Designing a minibinder against L-threonylcarbamoyladenylate synthase

The target is L-threonylcarbamoyladenylate synthase from Bacteroidales.

Target sequence: MFNAAEMSMQDDIEAAVSVLRGGGVILYPTDTVWGLGCDACNDYAVAHIFDIKRRPSAKSMLLLVSGMEMVSRHVASVPDAARSILADAKRPTTIIYDSVRSISPLLFAEDGSVGIRIPDYHFCAELCRLLGKPIVSTSANISGHPAPAAFAQIDRQIIDAADYVCETGRAGRPQMQPSDIIKVSADGTVTNIRVFDSGLDQRPKG

Starting binder sequence: SEEELRKARRELKEAYLEFFREKYQEARKKHGPLTREIRRKISGEEQEEMSERREDIREAYRPLEAEYRRRRARRRR

Backbone model:
Amino acid sequence: MFNAAEMSMQDDIEAAVSVLRGGGVILYPTDTVWGLGCDACNDYAVAHIFDIKRRPSAKSMLLLVSGMEMVSRHVASVPDAARSILADAKRPTTIIYDSVRSISPLLFAEDGSVGIRIPDYHFCAELCRLLGKPIVSTSANISGHPAPAAFAQIDRQIIDAADYVCETGRAGRPQMQPSDIIKVSADGTVTNIRVFDSGLDQRPKG
Amino acid sequence: SEEELRKARRELKEAYLEFFREKYQEARKKHGPLTREIRRKISGEEQEEMSERREDIREAYRPLEAEYRRRRARRRR
């Protein structure tokens, strides 16, 4: 049994943000799966995550942001279609944009695009808000290995590599369903990359 | 070509990753095993050099990015 009573969620968030500001890597809960993350504007930290995961350089990683205001700071012109999709979204949704700026170049896909998600989870929203910058989000596994569904399944090697391992959410239920992924080009073109059927589940995500 | 642009981006990304790996190796030689505190210190000390390196990489990407967008606009027609 893990004693979480010694650290509040707010203390956990503030400790994680302190590590992020110092260029460190955190292991943290999200509204999808546990993630490895860092300040998306810190090239050193981003490169470190690639090494921890043994991730091929051709692969990209997603960004978490606190809301549309942060998206607007990093996407030169947010397409109206992207705003509409996010306003109607009933599941975690990643938008791939093609005009992202002010982040590490290590995060661009080969086509120059970047996936960005607004998490529907207070913990992550506060991390992003207090850091004031996007946070890298990638699954908490060595590349090529199965993504862990819960904290208990995270490889010890990943835990040992993180500079801070969040206390919040360690007893949470397993989650295996990833976000939807929709590409929205600067000209407004919408391409569904991965979209799951959400019509059967009407529960609030907030 | 589009393949040439993708290859160029991949090669630039590999060069950038190698640059940071070299910085890690230098730090390990200087300080020994990299503790959390030392990694934080190194990250702070590298900020000025990293900003300049980031701008160099963005300059290399700028013409590729512009050409890529022009090709996607034509293809969508």
């Amino acid at each position: 049994m893990f004693n979480a009573a010694e650290m509040s969620m707010q203390d956990d968030i503030e400790a994680a943000v302190s590590v992020l500001r110092g260029g460190g890597v955190i292991l943290y809960p999200t509204d999808t799966v546990w993630g490895l993350g860092c300040d998306a504007c810190n090239d050193y930290a981003v490169a470190h995550i690639f090494d921890i995961k043994r991730r091929p350089s051709a692969k990209s990683m997603l960004l978490l942001v606190s809301g549309m205001e942060m998206v607007s700071r990093h996407v030169a012109s947010v397409p109206d279609a992207a705003r509409s999709i996010l306003a109607d979204a009933k599941r975690p949704t990643t938008i791939i944009y093609d005009s992202v700026r002010s982040i590490s170049p290590l995060l661009f896909a080969e086509d120059g695009s970047v996936g960005i998600r607004i998490p529907d989870y207070h913990f992550c929203a506060e991390l992003c808000r207090l850091l004031g910058k996007p946070i890298v989000s990638t699954s908490a596994n060595i590349s090529g290995h199965p993504a862990p569904a819960a904290f208990a399944q995270i490889d010890r090697q990943i835990i040992d590599a993180a500079d801070y391992v969040c206390e919040t959410g360690r007893a949470g239920r397993p989650q295996m369903q990833p976000s939807d992924i929709i590409k929205v080009s600067a000209d407004g073109t919408v391409t569904n990359i991965r979209v799951f059927d959400s019509g059967l589940d009407q529960r609030p995500k907030g | 070509s589009e393949e040439e642009l993708r290859k160029a981006r991949r090669e630039l990304k590999e060069a950038y990753l190698e640059f940071f790996r070299e910085k890690y190796q230098e730090a390990r030689k200087k300080h020994g095993p990299l503790t959390r505190e030392i990694r934080r210190k190194i990250s702070g000390e590298e900020q000025e050099e990293m900003s300049e390196r980031r701008e160099d990489i963005r300059e290399a990407y700028r013409p590729l990015e512009a050409e890529y967008r022009r090709r996607r606009a034509r293809r969508r027609r």

All structures and binding effects described here come from computed predictions, and none is measured.

1. The Lys13Asp + Phe20Arg variant is compared with the starting sequence, and its predicted binding is worse. Both replacements lie in the binder's first helix, one reversing a charge and the other exchanging an aromatic ring for a cation. Neither sequence settles into a reliable position on the target, so contacts cannot explain the difference. The starting sequence remains the parent.

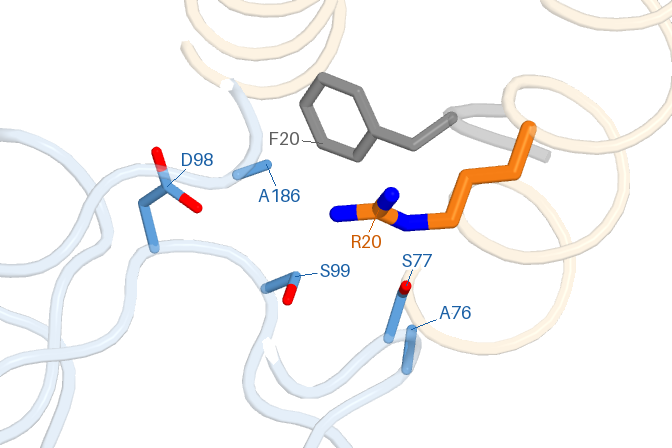
Phe20Arg near target Ala76, Ser77, Asp98 and Ser99, with the old binder laid onto the new pose, the old side chain gray, the new one orange and target residues blue. Each close-up shows one of several predicted models, with close polar atoms joined by dashes; the text counts only contacts that most of the models share.

2. The Phe20Met + Tyr24Phe variant is predicted to bind far more tightly than the parent sequence. A well-defined complex now appears, with the first helix placing Met20 against target Ala47, and Phe24 against target Ala47, His48 and Asp51. Flexible methionine and a ring without a hydroxyl plausibly fit this helical surface better, although their contributions cannot be separated. Both are carried forward.

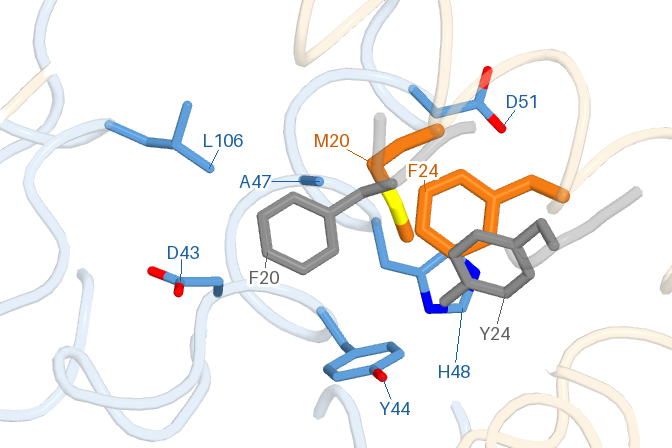
Tyr24Phe and Phe20Met beside target Tyr44, Ala47, His48 and Asp51.

3. The computed binding call for Lys13Arg + Arg21Met is a large loss. In the first helix, Lys13 hydrogen-bonds to the backbone of target Ser57, Leu106 and Phe108. Arg13 keeps only the Leu106 bond, suggesting that its broad, flat tip fits less well than lysine's compact amine. Met21 rests on target Ala47 and Asp51, where Arg21 only grazes Asp51, and the binder shifts. The parent stays.

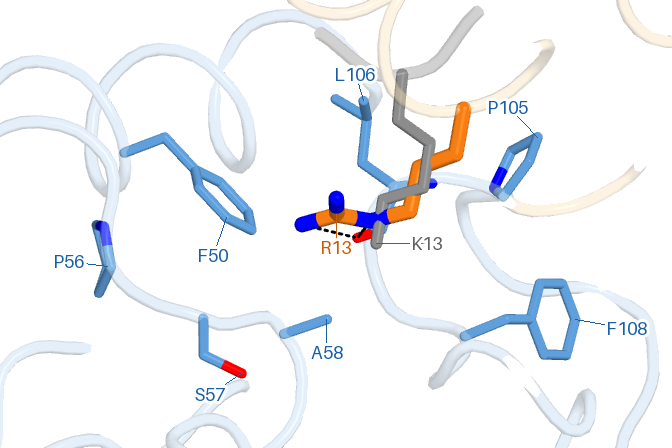
Lys13Arg among target Phe50, Ser57, Ala58, Leu106 and Phe108.

4. Modelled binding by Phe24Tyr + Arg72Ser trails far behind that of the parent sequence. The binder no longer docks convincingly. Arg72, in the second helix, only skims target Ser77 and Ala186, whereas Phe24 lies against target Ala47, His48 and Asp51. The restored hydroxyl is therefore the likelier cause, especially as the starting sequence also has Tyr24 and an uncertain placement. Neither replacement is kept.

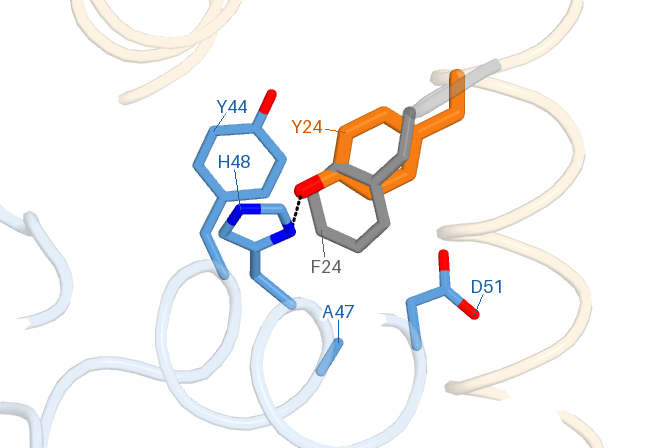
Phe24Tyr beside target Tyr44, Ala47, His48 and Asp51.

5. Set against the parent sequence, Arg39Leu + Ile57Phe is predicted to bind better. Both sites are in the second helix. Leu39 packs against target Tyr44, which Arg39 hardly reaches, and Phe57 extends isoleucine's contact with target Pro105 to Leu106. Broader nonpolar contact probably helps, but the binder also moves, adding a hydrogen bond from its Glu14 to target Ser57. This candidate becomes the parent.

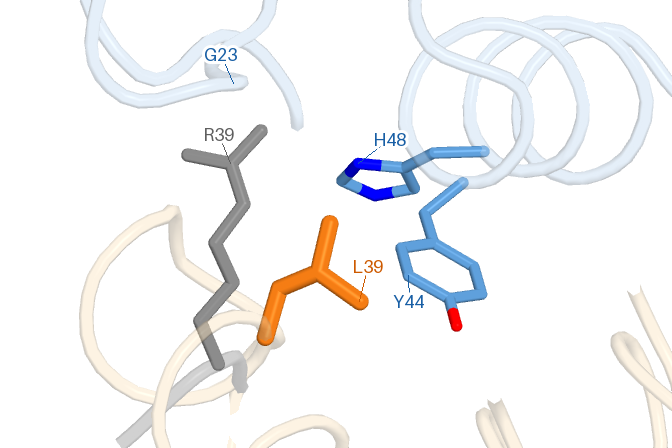
Arg39Leu near target Gly23, Tyr44 and His48, with the old binder laid onto the new pose.

6. The Arg36Leu + Ser43Tyr + Met50Leu variant is expected to hold the target more tightly than the parent sequence. In the second helix, Leu36 gives up arginine's contacts with target Ser18 and Val19, settles over Gly22 and Gly24, and retains a backbone hydrogen bond to target Asp163. Glycines leave room for a nonpolar side chain to approach closely. Binder Tyr43 and Leu50 meet target Tyr44 as their predecessors do, and the binder's Ser51 backbone gains a bond to it. All three are carried forward, with the credit undivided.

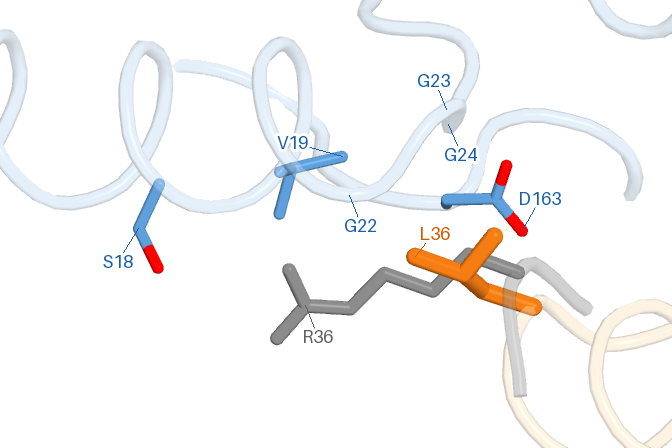
Arg36Leu near target Ser18, Val19, Gly22, Gly24 and Asp163.

7. For Leu36Ala + Tyr43Gln + Arg58Thr, the predicted change in binding is a loss. Along the second helix, Ala36 keeps its backbone bond but no longer covers the target glycines, while Gln43 still meets target Tyr44. Thr58 lacks arginine's salt bridge to target Asp43 and scarcely reaches target Pro105. Short side chains seem to leave useful surface unengaged, and the parent is retained.

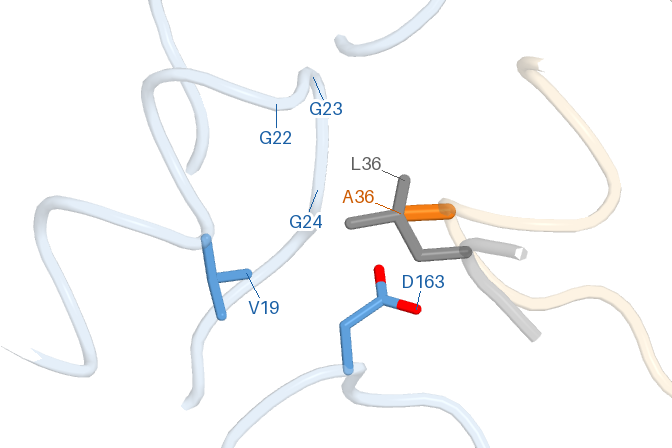
Leu36Ala beside target Gly22, Gly24 and Asp163.

8. Predicted binding by Leu39Phe + Arg72Glu falls below that of the parent sequence. In the second helix, Leu39 now rests on target His48, and Phe39 touches both His48 and Tyr44. Glu72, however, puts a negative charge beside target Asp98, where arginine packs. Repulsion is a reasonable explanation, though the larger ring may also contribute. The pair is dropped.

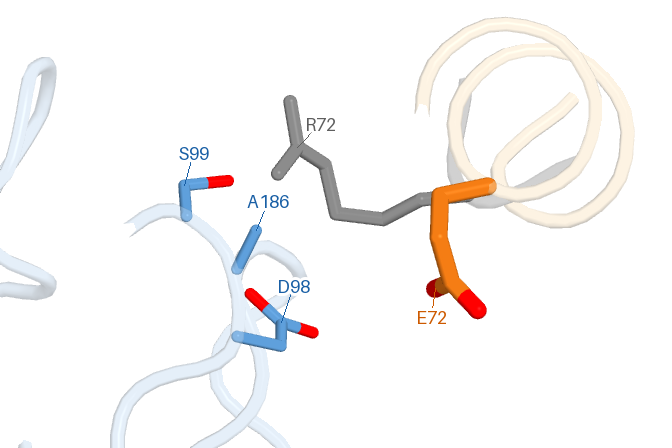
Arg72Glu near target Asp98, Ser99 and Ala186.

9. When Arg6Glu + Arg54Glu + Glu65Gln is weighed against the parent sequence, its computed binding is far worse. In the first helix, Glu6 still lies against target Glu110 and Asp111, but now shares their charge. In the second, Glu54 exchanges a salt bridge with target Asp43 for likely repulsion, despite hydrogen-bonding to target Tyr44. Position 65 is peripheral either way, so the charge reversals probably dominate. The parent stands.

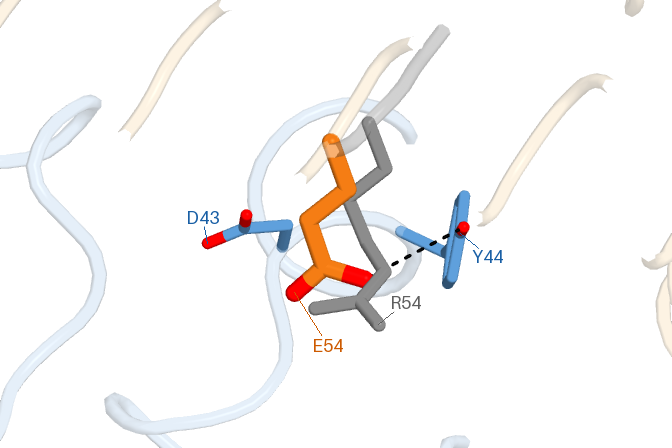
Arg54Glu beside target Asp43 and Tyr44.

10. The Leu34Lys + Arg76Glu variant is predicted to bind less tightly than the parent sequence. In the binder's loop, Leu34 only brushes target His48, whereas Lys34 reaches target Asp160 and bonds to the Ala162 backbone. At the end of the second helix, Glu76 loses arginine's contact with target Asp187 and approaches the like charge of Asp98. This may outweigh the loop's new contacts, and neither replacement is kept.

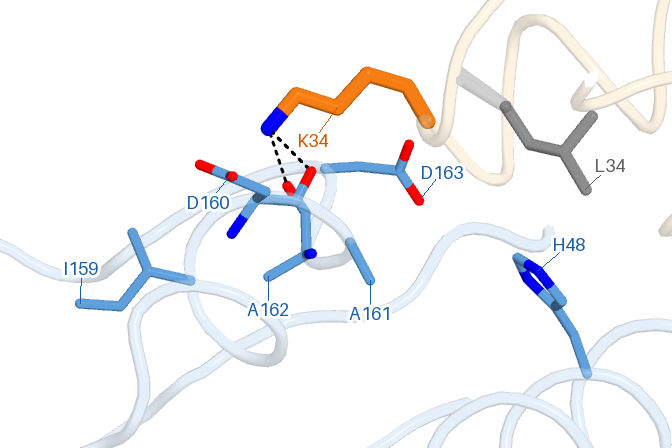
Leu34Lys near target His48, Asp160 and Ala162.

11. The modelled binding call for Leu17Met + Arg21Ser is essentially no change. In the first helix, Met17 fills the same site as leucine, among target Ala47, Phe50, Ser57 and Leu106. Ser21 loses arginine's hydrogen bond to the target Arg55 backbone and most of its contact with Asp51. Those interactions appear dispensable, unless methionine compensates. The parent is unchanged.

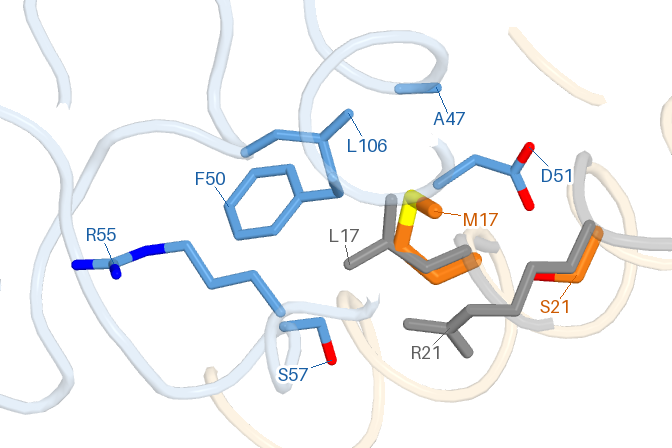
Leu17Met and Arg21Ser among target Ala47, Phe50, Asp51, Arg55, Ser57 and Leu106.

12. With Lys13Ile + Phe24Leu + Phe57Leu, expected binding falls far short of the parent's. No dependable complex remains. Isoleucine cannot supply Lys13's hydrogen bonds to the target backbone, and the leucines remove a ring from each helix, one over target Ala47 and His48, the other over Pro105 and Leu106. Any of these losses could matter, and the parent stays.

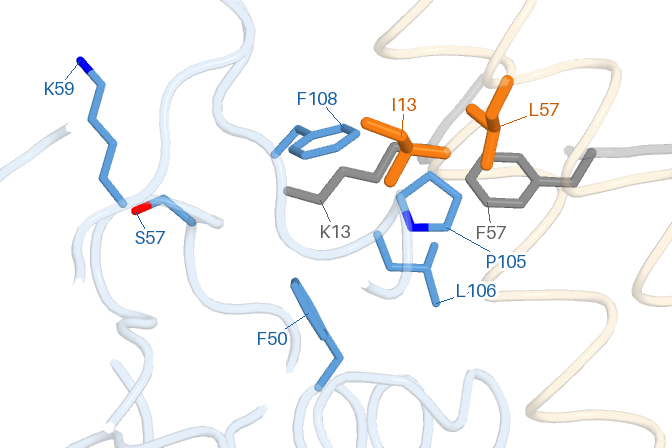
Lys13Ile and Phe57Leu near target Ser57, Pro105, Leu106 and Phe108.

13. Compared with the parent sequence, Arg21Met + Tyr61Phe is predicted to bind much worse. Met21 trades the bond to target Arg55 for packing on target Phe50. In the second helix, Phe61 keeps target Phe108 but leaves Pro105 for Gly112. The binder shifts, and its Lys13 loses the bond to target Phe108. Since serine is tolerated at 21, the missing arginine seems an insufficient explanation. Methionine may itself disturb the fit, as candidate 3 also hints, or the tyrosine hydroxyl may matter. Both replacements are discarded.

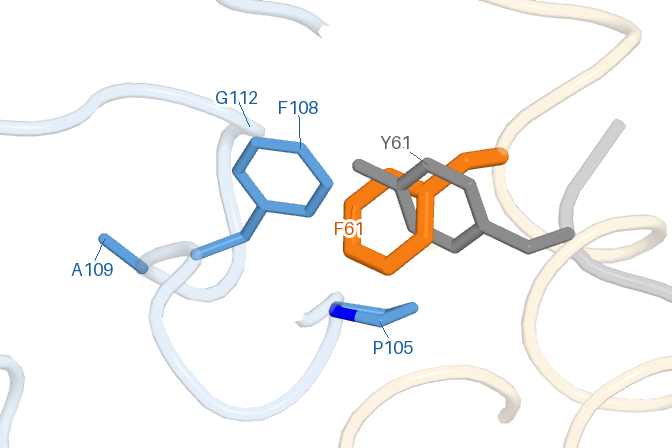
Tyr61Phe near target Pro105, Phe108 and Gly112, with the old binder laid onto the new pose.

14. The Arg10Asn + Ser51Phe + Arg58Tyr variant is expected to bind far less tightly than the parent sequence. Asn10, in the first helix, touches target Glu110 without arginine's salt bridge. In the second, Phe51 loses the backbone bond to target Tyr44, and Tyr58 lies on target Pro105 and Phe108 but cannot pair with Asp43. The binder shifts, and the added rings apparently fail to make up for the lost polar interactions. The parent remains.

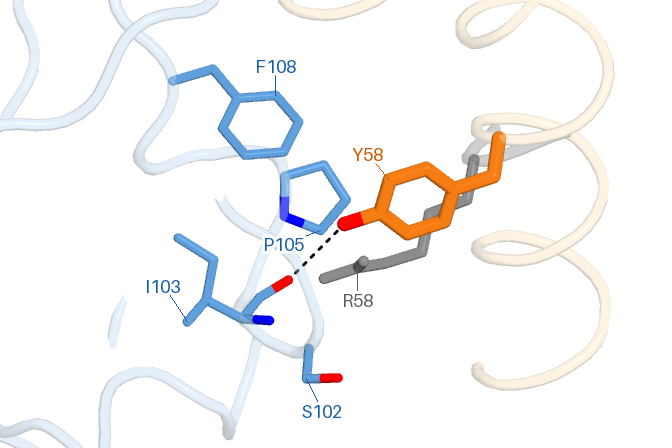
Arg58Tyr near target Ile103, Pro105 and Phe108, with the old binder laid onto the new pose.

15. For Met20Tyr + Leu39Glu, the binding prediction is a large loss. Tyr20 keeps methionine's contacts with target Tyr44 and Ala47 and adds Asp43. Glu39 hydrogen-bonds to target His48, where leucine packs, but sits near the like charge of Asp163. Binder Leu50 also loses its hold on target Tyr44. Crowding by the ring and charge repulsion are both plausible, and neither replacement is adopted.

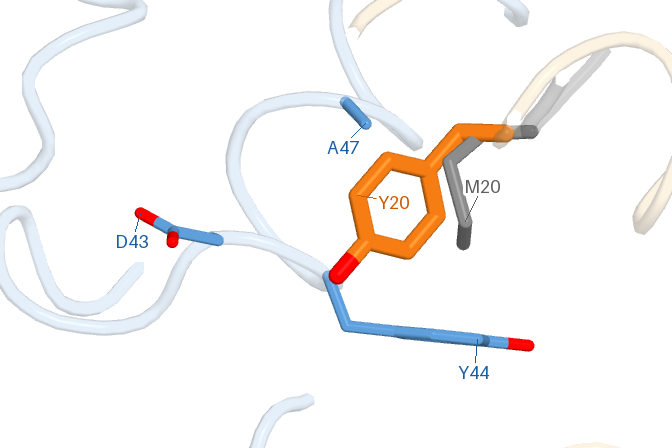
Met20Tyr beside target Asp43, Tyr44 and Ala47.

16. Computed binding by Leu50Val + Arg54Glu + Arg58Met lags far behind the parent's. These second-helix replacements remove both salt bridges to target Asp43 and put Glu54 beside that acid, although Met58 still meets target Pro105. Val50 touches target Tyr44 without the backbone bond. Together with candidates 7, 9 and 14, this suggests that target Asp43 needs positive partners. The parent is retained.

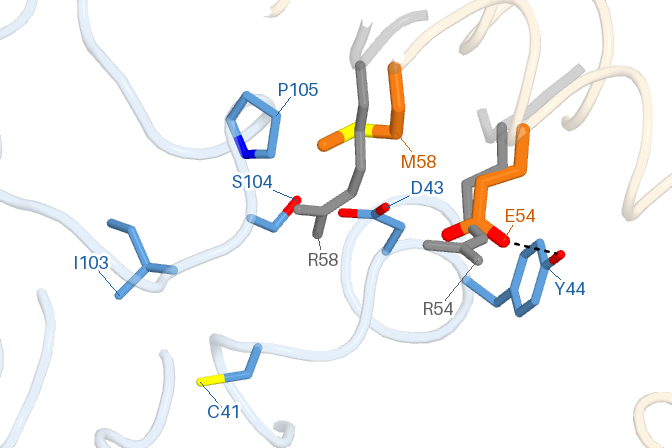
Arg58Met and Arg54Glu near target Asp43, Tyr44 and Pro105.

17. Assessed against the parent sequence, Arg10Lys + Arg72Tyr has about equivalent predicted binding. Lys10 preserves the salt bridge to target Glu110, suggesting that either cation serves. Tyr72 gives up arginine's contact with target Asp98 and finds no lasting partner. That contact seems expendable, so any cost of Glu72 in candidate 8 more likely reflects repulsion. The parent stays.

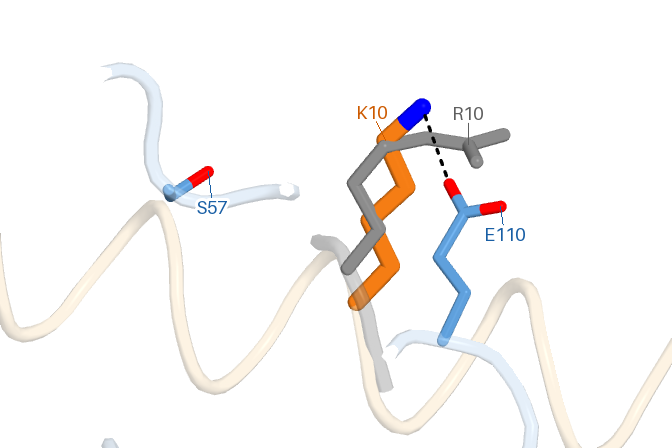
Arg10Lys near target Ser57 and Glu110.

The best design overall is candidate 6, which carries Phe20Met + Tyr24Phe + Arg36Leu + Arg39Leu + Ser43Tyr + Met50Leu + Ile57Phe. It has a confidently modelled interface and is predicted to bind far better than the starting sequence.

Final binder sequence: SEEELRKARRELKEAYLEFMREKFQEARKKHGPLTLEILRKIYGEEQEELSERREDFREAYRPLEAEYRRRRARRRR

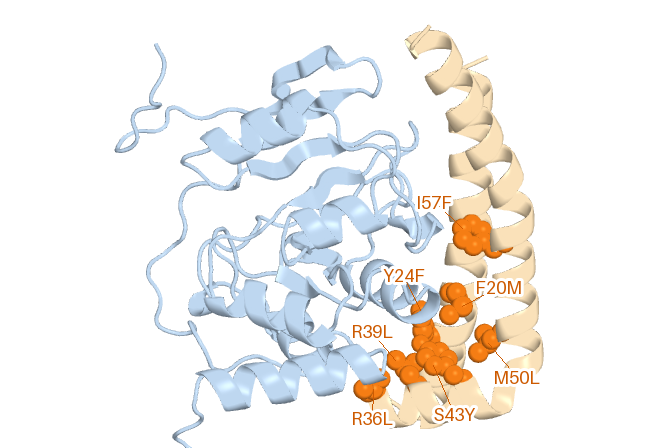
The whole final complex, with the target pale blue, the binder pale orange and side chains that differ from the start as orange spheres.

The predictions favor nonpolar coverage of the target helix bearing Tyr44, Ala47, His48 and Phe50, supplied by binder leucine or methionine at 17, Met20, Phe24 and Leu39, with Tyr43 and Leu50 against target Tyr44. They also favor binder Phe57 and Tyr61 around target Pro105, and Leu36 over target Gly22 and Gly24.

Among polar residues, they favor binder Lys13 for bonding to the target backbone, and cations facing the target's acids: Arg54 and Arg58 for Asp43, and Arg6 and either arginine or lysine at 10 for Glu110. Binder positions 21 and 72 tolerate serine and tyrosine, respectively.

The predictions argue against acidic side chains at binder positions 6, 39, 54, 72 and 76, tyrosine at 20 or 24, methionine at 21, and replacing Lys13. Because every candidate combines replacements, each preference for a single position remains an inference.